Side-chain preferences of a nanobody against an anti-sigma factor antagonist

The target was an anti-sigma factor antagonist from Thiorhodovibrio, or possibly one domain of it. The site was a mostly helical surface with hydrophobic, small polar and basic residues, and the binder was a 112-residue nanobody. All structures and binding outcomes here were computer predictions, with nothing measured at the bench.

Target sequence: MMPSNGQHLDRNTNSMDILVEKQSDALVFVIKGRLDGSTAPRLQEQLISQLAAAPVVILDCAALDYISSAGLRVLLLATKECKKAKRPFGICNLQNEVQEVFKMSGFSSIIGIFDSREQALEKLVPPA

Starting nanobody: EVQLVESGGGLVQAGGSLRLSCVASGIELEDTLMAWYRQPPGNERDWVATIVDDETILADSVKGRFTVSRDNAKNTLYLQMNSLEPEDTATYYCWDINDKIWGQGTLVTVSS

Numbering runs sequentially along each chain, without an antibody scheme. At the start, the binder's CDR1 lay by target S69, L72 and R73, and CDR2 ran across R73, L76, K80, F107 and I110. CDR3 touched S69 and, with the framework, covered M104 to G106. Every substitution was made in the binder and compared with the working design, meaning the best one up to that point.

Round 1 was E55L in CDR2, and the binder ended up with far better predicted binding. The glutamate had formed a salt bridge with target K80. The leucine instead settled against target L76 and L77, while the backbone of binder T56 picked up a hydrogen bond to K80. Covering exposed leucines was probably worth more than a surface ion pair, which has to compete with water. E55L entered the working design.

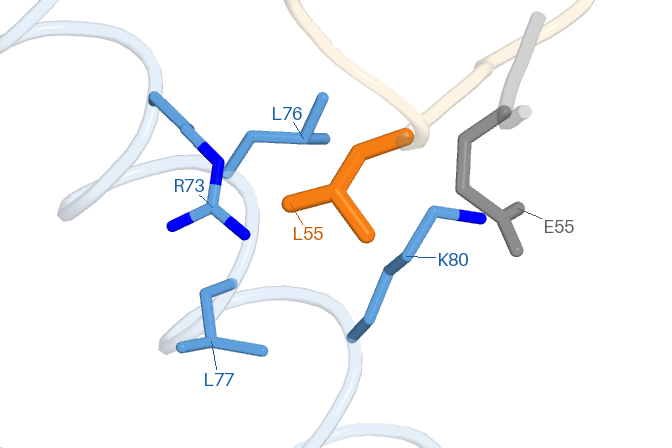
E55L near target R73, L76, L77 and K80, with the old side chain gray, the new one orange and target residues blue. Dashes in these pictures mark polar contacts in a single prediction; only those that persist from model to model count as bonds in the text.

Round 2 tried I57S in CDR2, and the expected effect on affinity was strongly detrimental. The isoleucine had touched target L76, F107 and I110, of which serine kept only F107. Binder L55 also lost L77, and T56 lost its bond to K80. A hydroxyl may have been a poor match for this oily patch. I57 stayed.

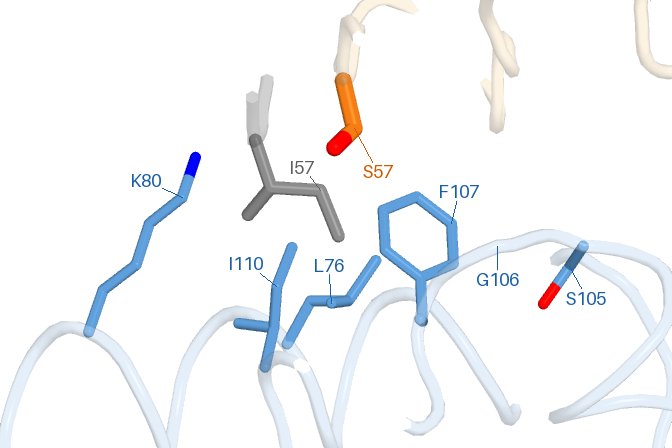
I57S with target L76, K80, F107 and I110.

Round 3 checked L55F with I57P in silico, and the pair looked like a major downgrade. The pose shifted: F55 met target L76 and K80 in place of L76 and L77, and P57 retained only I110. The T56 bond to K80 went too, which proline's backbone constraints might explain, but neither substitution was tested alone. Both were dropped.

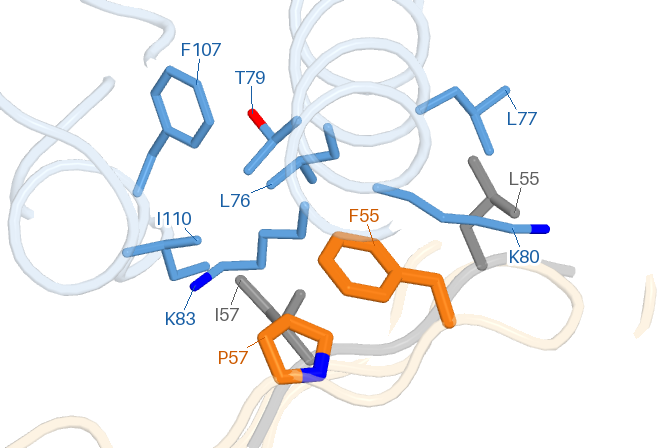
L55F and I57P with target L76, L77, K80, F107 and I110.

As for round 4, L33Q in CDR1, the binder ended up far worse in the prediction. L33 had rested against target L72, S105 and F107, with its backbone hydrogen-bonded to S69. Glutamine gave no reliable docking arrangement, so there were no new contacts to read. Burying a polar amide there was plausibly costly, and L33 was kept.

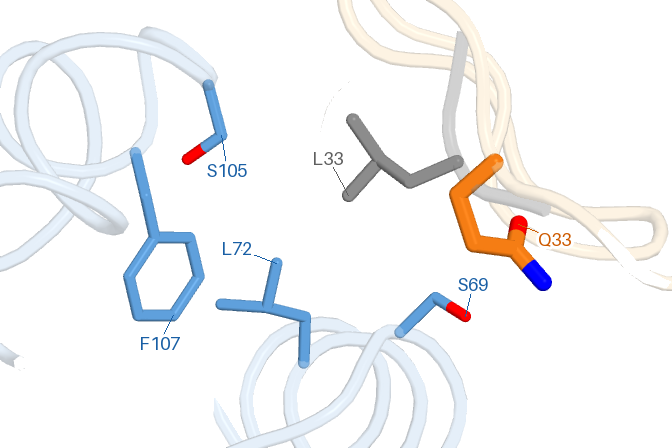
L33Q with target S69, L72, S105 and F107.

Round 5 combined L33F with N98Y in CDR3, and the predicted effect on affinity was very harmful. Binder N98 had only grazed target S69, whereas L33 sat well within the interface. With both rings present, the complex could not be modelled with confidence. Crowding was a possible cause, though it could not be pinned on either ring, and neither was kept.

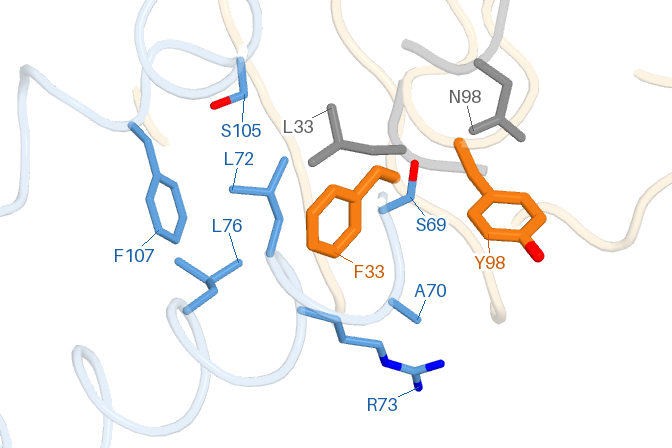
L33F and N98Y with target S69, L72, R73, S105 and F107.

Round 6 put I57L and N98G through the calculation, and they looked like a large step down. L57 held on to target I110 but lost L76 and F107, and G98 gave up the faint contact with S69. Altered branching at 57 or a looser CDR3 could have been responsible. The pair was discarded.

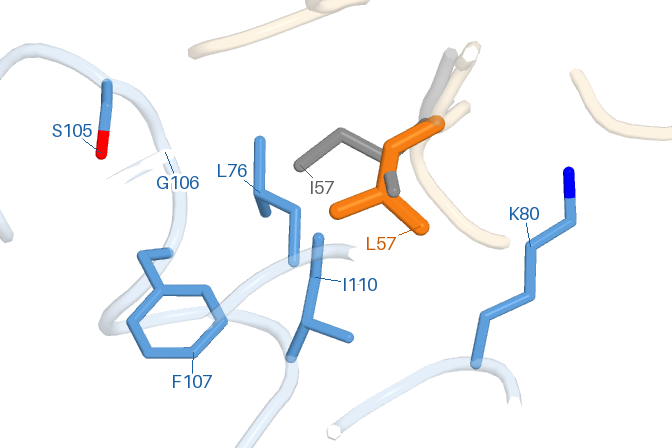
I57L with target L76, F107 and I110.

With L33Y in round 7, the binder ended up predicted to bind far worse. Again no dependable pose replaced the leucine's contacts with target S69, L72, S105 and F107. This time an aromatic was tested alone, and the result suggested too little room for a ring and its hydroxyl. L33 remained.

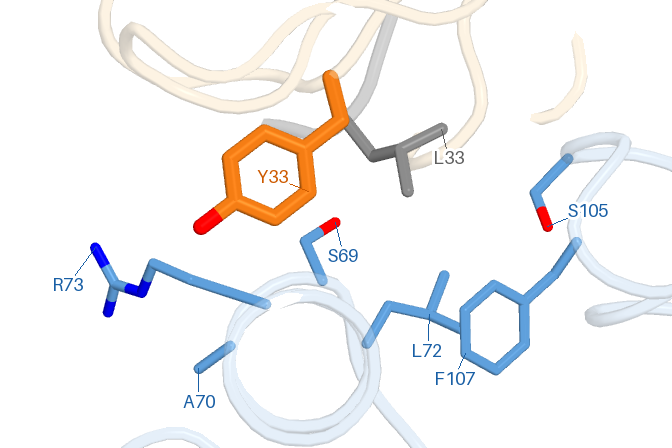
L33Y with target S69, L72, S105 and F107.

Round 8 was T56W in CDR2, with a detrimental effect on computed affinity. The backbone hydrogen bond to target K80 disappeared, and the tryptophan merely brushed L76 and K80. Its bulk apparently disturbed the loop without finding a surface to cover. T56 was retained.

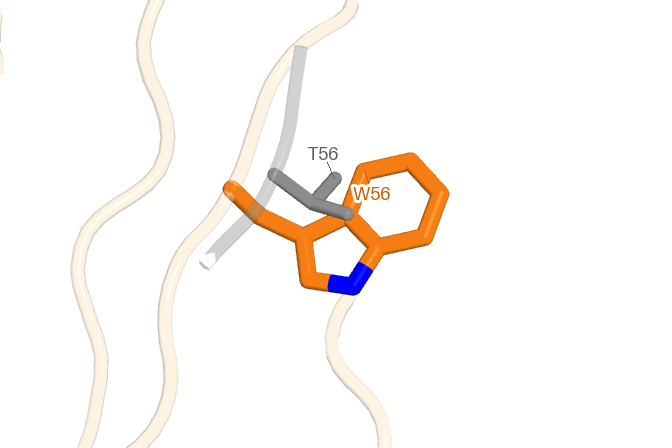
T56W, with no target residue close enough to be drawn.

Round 9 checked I97L in CDR3 in silico, and it looked like an upgrade. Isoleucine had contacted target V101, and leucine kept that contact while also reaching S69. The two are isomers, so the gain probably came from shape, with the branch sitting one carbon farther from the backbone. I97L joined E55L in the working design.

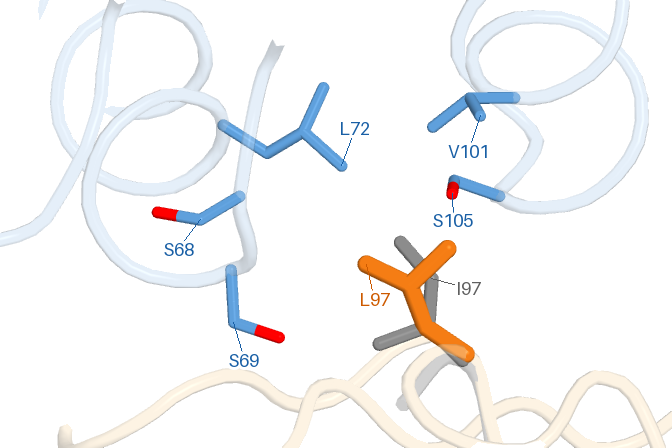
I97L with target S69, L72, V101 and S105.

As for round 10, T50I in CDR2, the modelled binder ended up much worse. T50 had hydrogen-bonded to the backbone of target S105, and with isoleucine no convincing complex emerged. Isoleucine is larger and has no hydroxyl, so it may have both crowded that backbone and left it without a partner. T50 stayed.

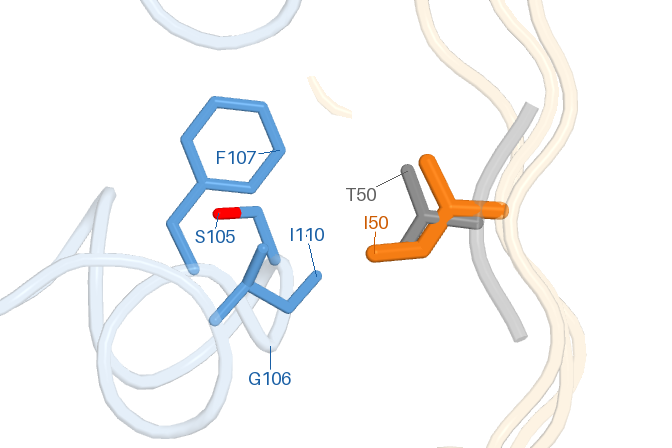
T50I with target S105, G106, F107 and I110.

Round 11 tried D54W in CDR2, and the effect on predicted affinity was unfavorable. In the working design, D54 formed a salt bridge with target R73. Tryptophan made no consistent contact, so it seemed to give up a charge pair for nothing in return. It was not carried forward.

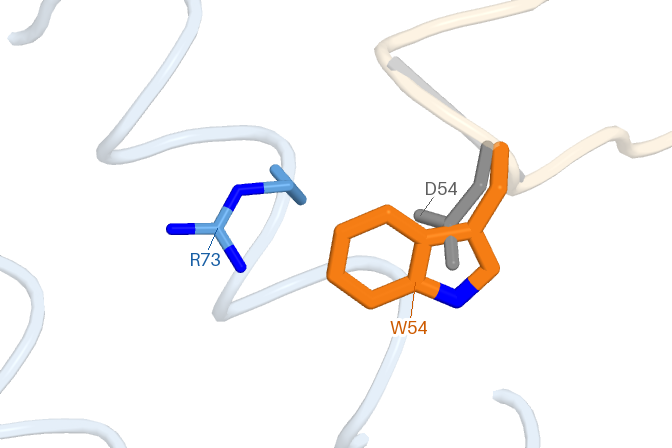
D54W with target R73.

Round 12 modelled L33I, which looked like a severe downgrade. Isoleucine still touched target S69 and L72, but the backbone hydrogen bond to S69 and the contact with S105 were gone, and binder L55 lost L77. Since even an isomer fared badly, position 33 appeared to depend on leucine's shape as well as its hydrophobicity. Leucine was kept.

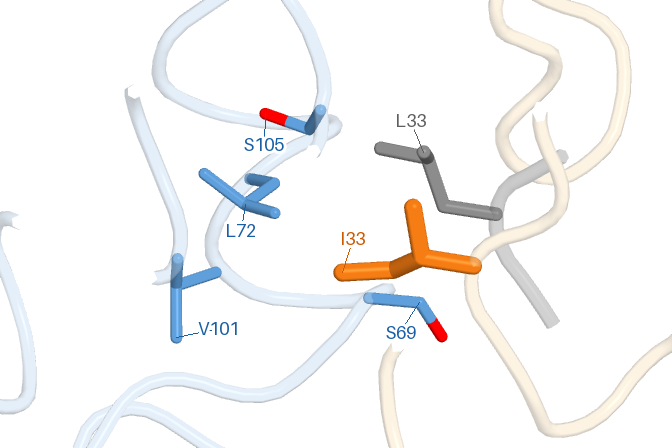
L33I with target S69, L72 and S105.

After T32Q in round 13, the binder ended up with weaker predicted binding. This CDR1 threonine had only skimmed target S69, and glutamine found no lasting contact. Binder L33 lost its hydrogen bond to S69, and Y37 its side-chain contact with target M104, so the cost may have been indirect. T32 stayed.

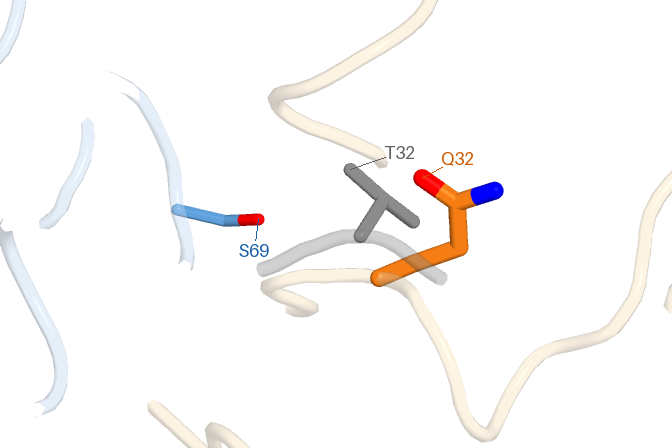
T32Q with target S69.

Round 14 was W95Q in CDR3, and its expected effect on affinity was heavily detrimental. The tryptophan had lain against target M104, which glutamine hardly reached, and binder L33 lost its hold on S69 and S105. Methionine sits well against aromatic rings, and a smaller, polar amide was presumably a poor replacement. W95 was retained.

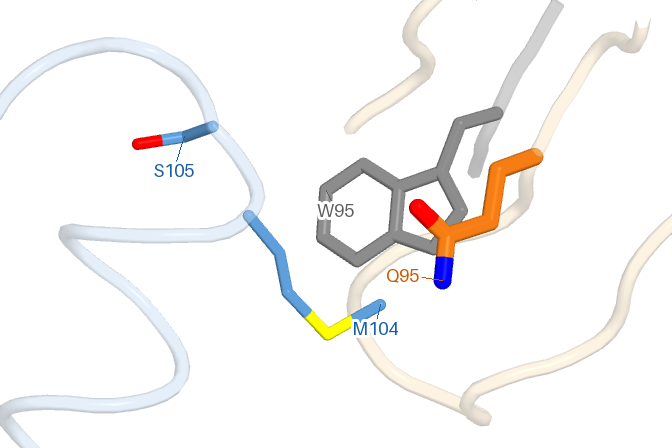
W95Q with target M104 and S105.

Round 15 checked T32Y in silico, and it looked like a downgrade. Tyrosine, like threonine, made only glancing contact with target S69, so the contacts did not explain the drop. The working design was unchanged.

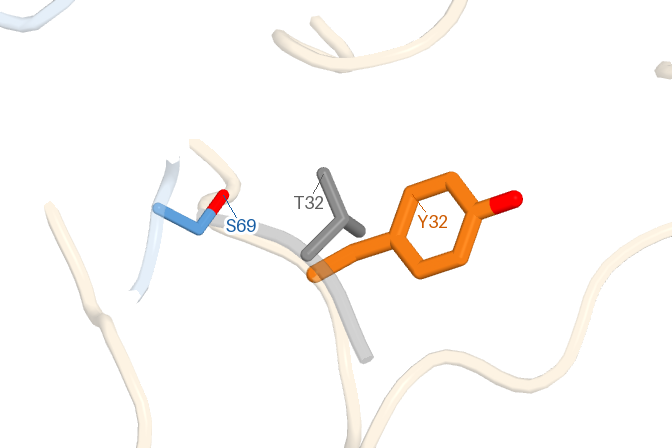
T32Y with target S69.

As for round 16, V52Y with L55F in CDR2, the binder ended up predicted to bind far less well. Y52 touched target S69 and R73, as valine had. F55 kept R73 and L77 but traded L76 for K80, and binder T56 lost its hydrogen bond to K80. That bond had also vanished in the earlier L55F design, which hinted at the phenylalanine without isolating it. Both were dropped.

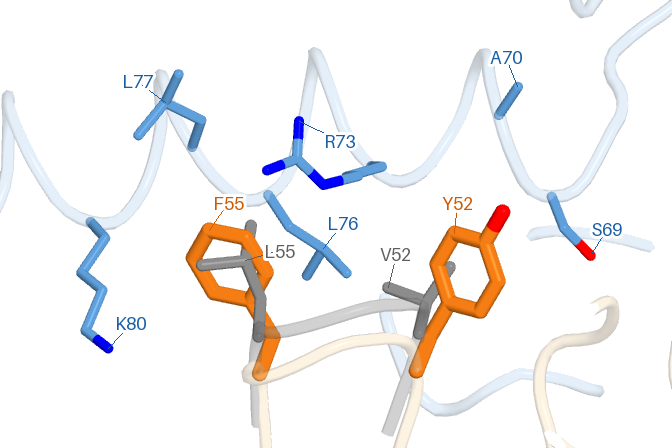
V52Y and L55F with target S69, R73, L76, L77 and K80.

Round 17 paired L33E with K100F in CDR3, and the computed effect on affinity was sharply negative. Binder K100 had been just within reach of target V101, and L33 had been tucked against L72 and S105. No trustworthy pose was found. Burying a carboxylate at 33 was a likely problem, although K100F could have contributed. Neither was kept.

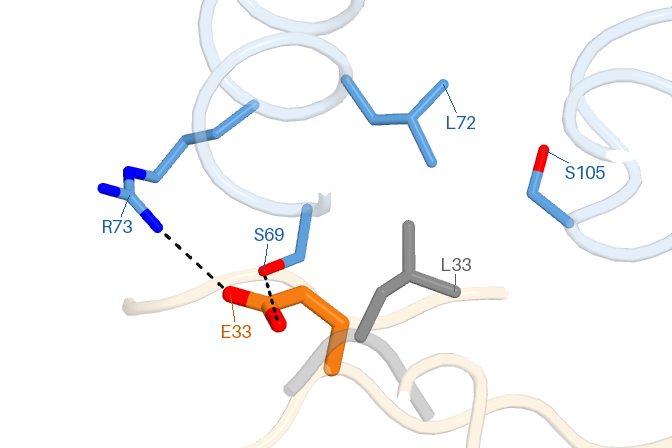
L33E with target S69, L72, R73 and S105.

Round 18 modelled I57A with L58Y in CDR2, and together they looked like an upgrade. A57 kept target L76 but let go of I110, which Y58 lightly touched where L58 had made no stable contact. Alanine kept position 57 nonpolar, unlike serine, and may have made room for the tyrosine. These modest contact changes did not fully explain the gain, and the credit could not be divided. Both entered the working design.

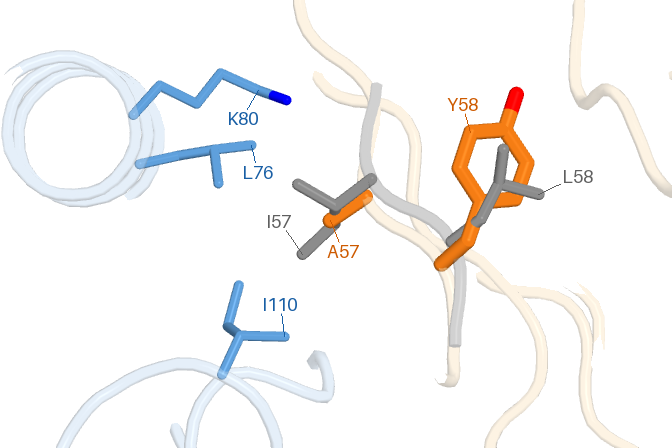
I57A and L58Y with target L76, K80 and I110.

With D53N in round 19, the binder ended up predicted to bind about as well as before. This CDR2 asparagine still lay against target R73 but no longer formed a salt bridge. The charge seemed dispensable, perhaps because binder D54 also paired with that arginine. D53 was left in place.

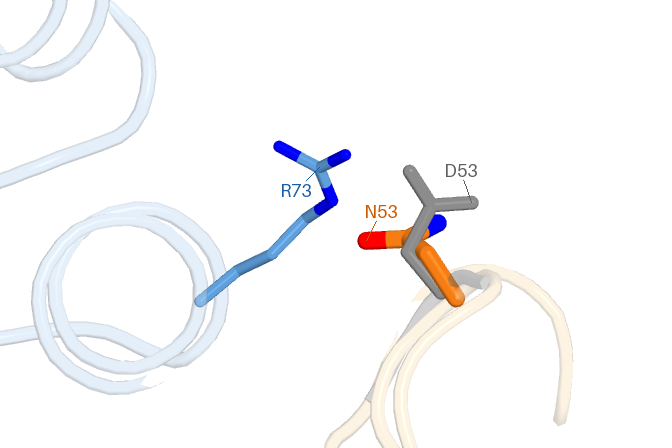
D53N with target R73.

The best design overall was the one from round 18, carrying E55L, I57A, L58Y and I97L. It had a confidently modelled interface and far better predicted binding than the start.

Final nanobody: EVQLVESGGGLVQAGGSLRLSCVASGIELEDTLMAWYRQPPGNERDWVATIVDDLTAYADSVKGRFTVSRDNAKNTLYLQMNSLEPEDTATYYCWDLNDKIWGQGTLVTVSS

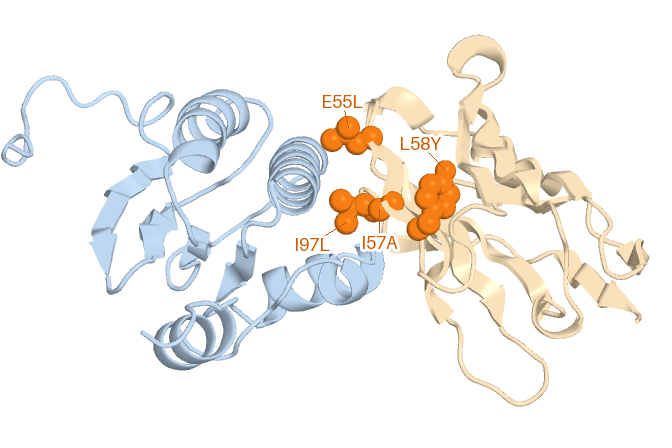
The whole final complex, with the target pale blue, the binder pale orange and side chains that differ from the start as orange spheres.

Overall, the predictions favored closely fitted nonpolar side chains on the binder: leucine at 33 against target L72 and S105, leucine at 55 over L76 and L77, leucine at 97 between S69 and V101, and tryptophan at 95 on M104. Position 57 did best as alanine with tyrosine at 58, a benefit shown only for the pair. The favored polar anchors were binder T50 to the backbone of target S105, the backbones of binder L33 and T56 to S69 and K80, and an aspartate at 54 facing R73, while the charge at 53 looked optional. Framework Y37, W47 and W102 also lined the interface but were never varied.

The predictions argued against replacing L33, even with isoleucine, and against trading T50 for isoleucine, returning to glutamate at 55, or putting serine at 57 or glutamine at 95. Larger side chains at 32, 54 and 56 also lowered predicted binding, so added bulk appeared to be a poor bet where it had no target surface to cover.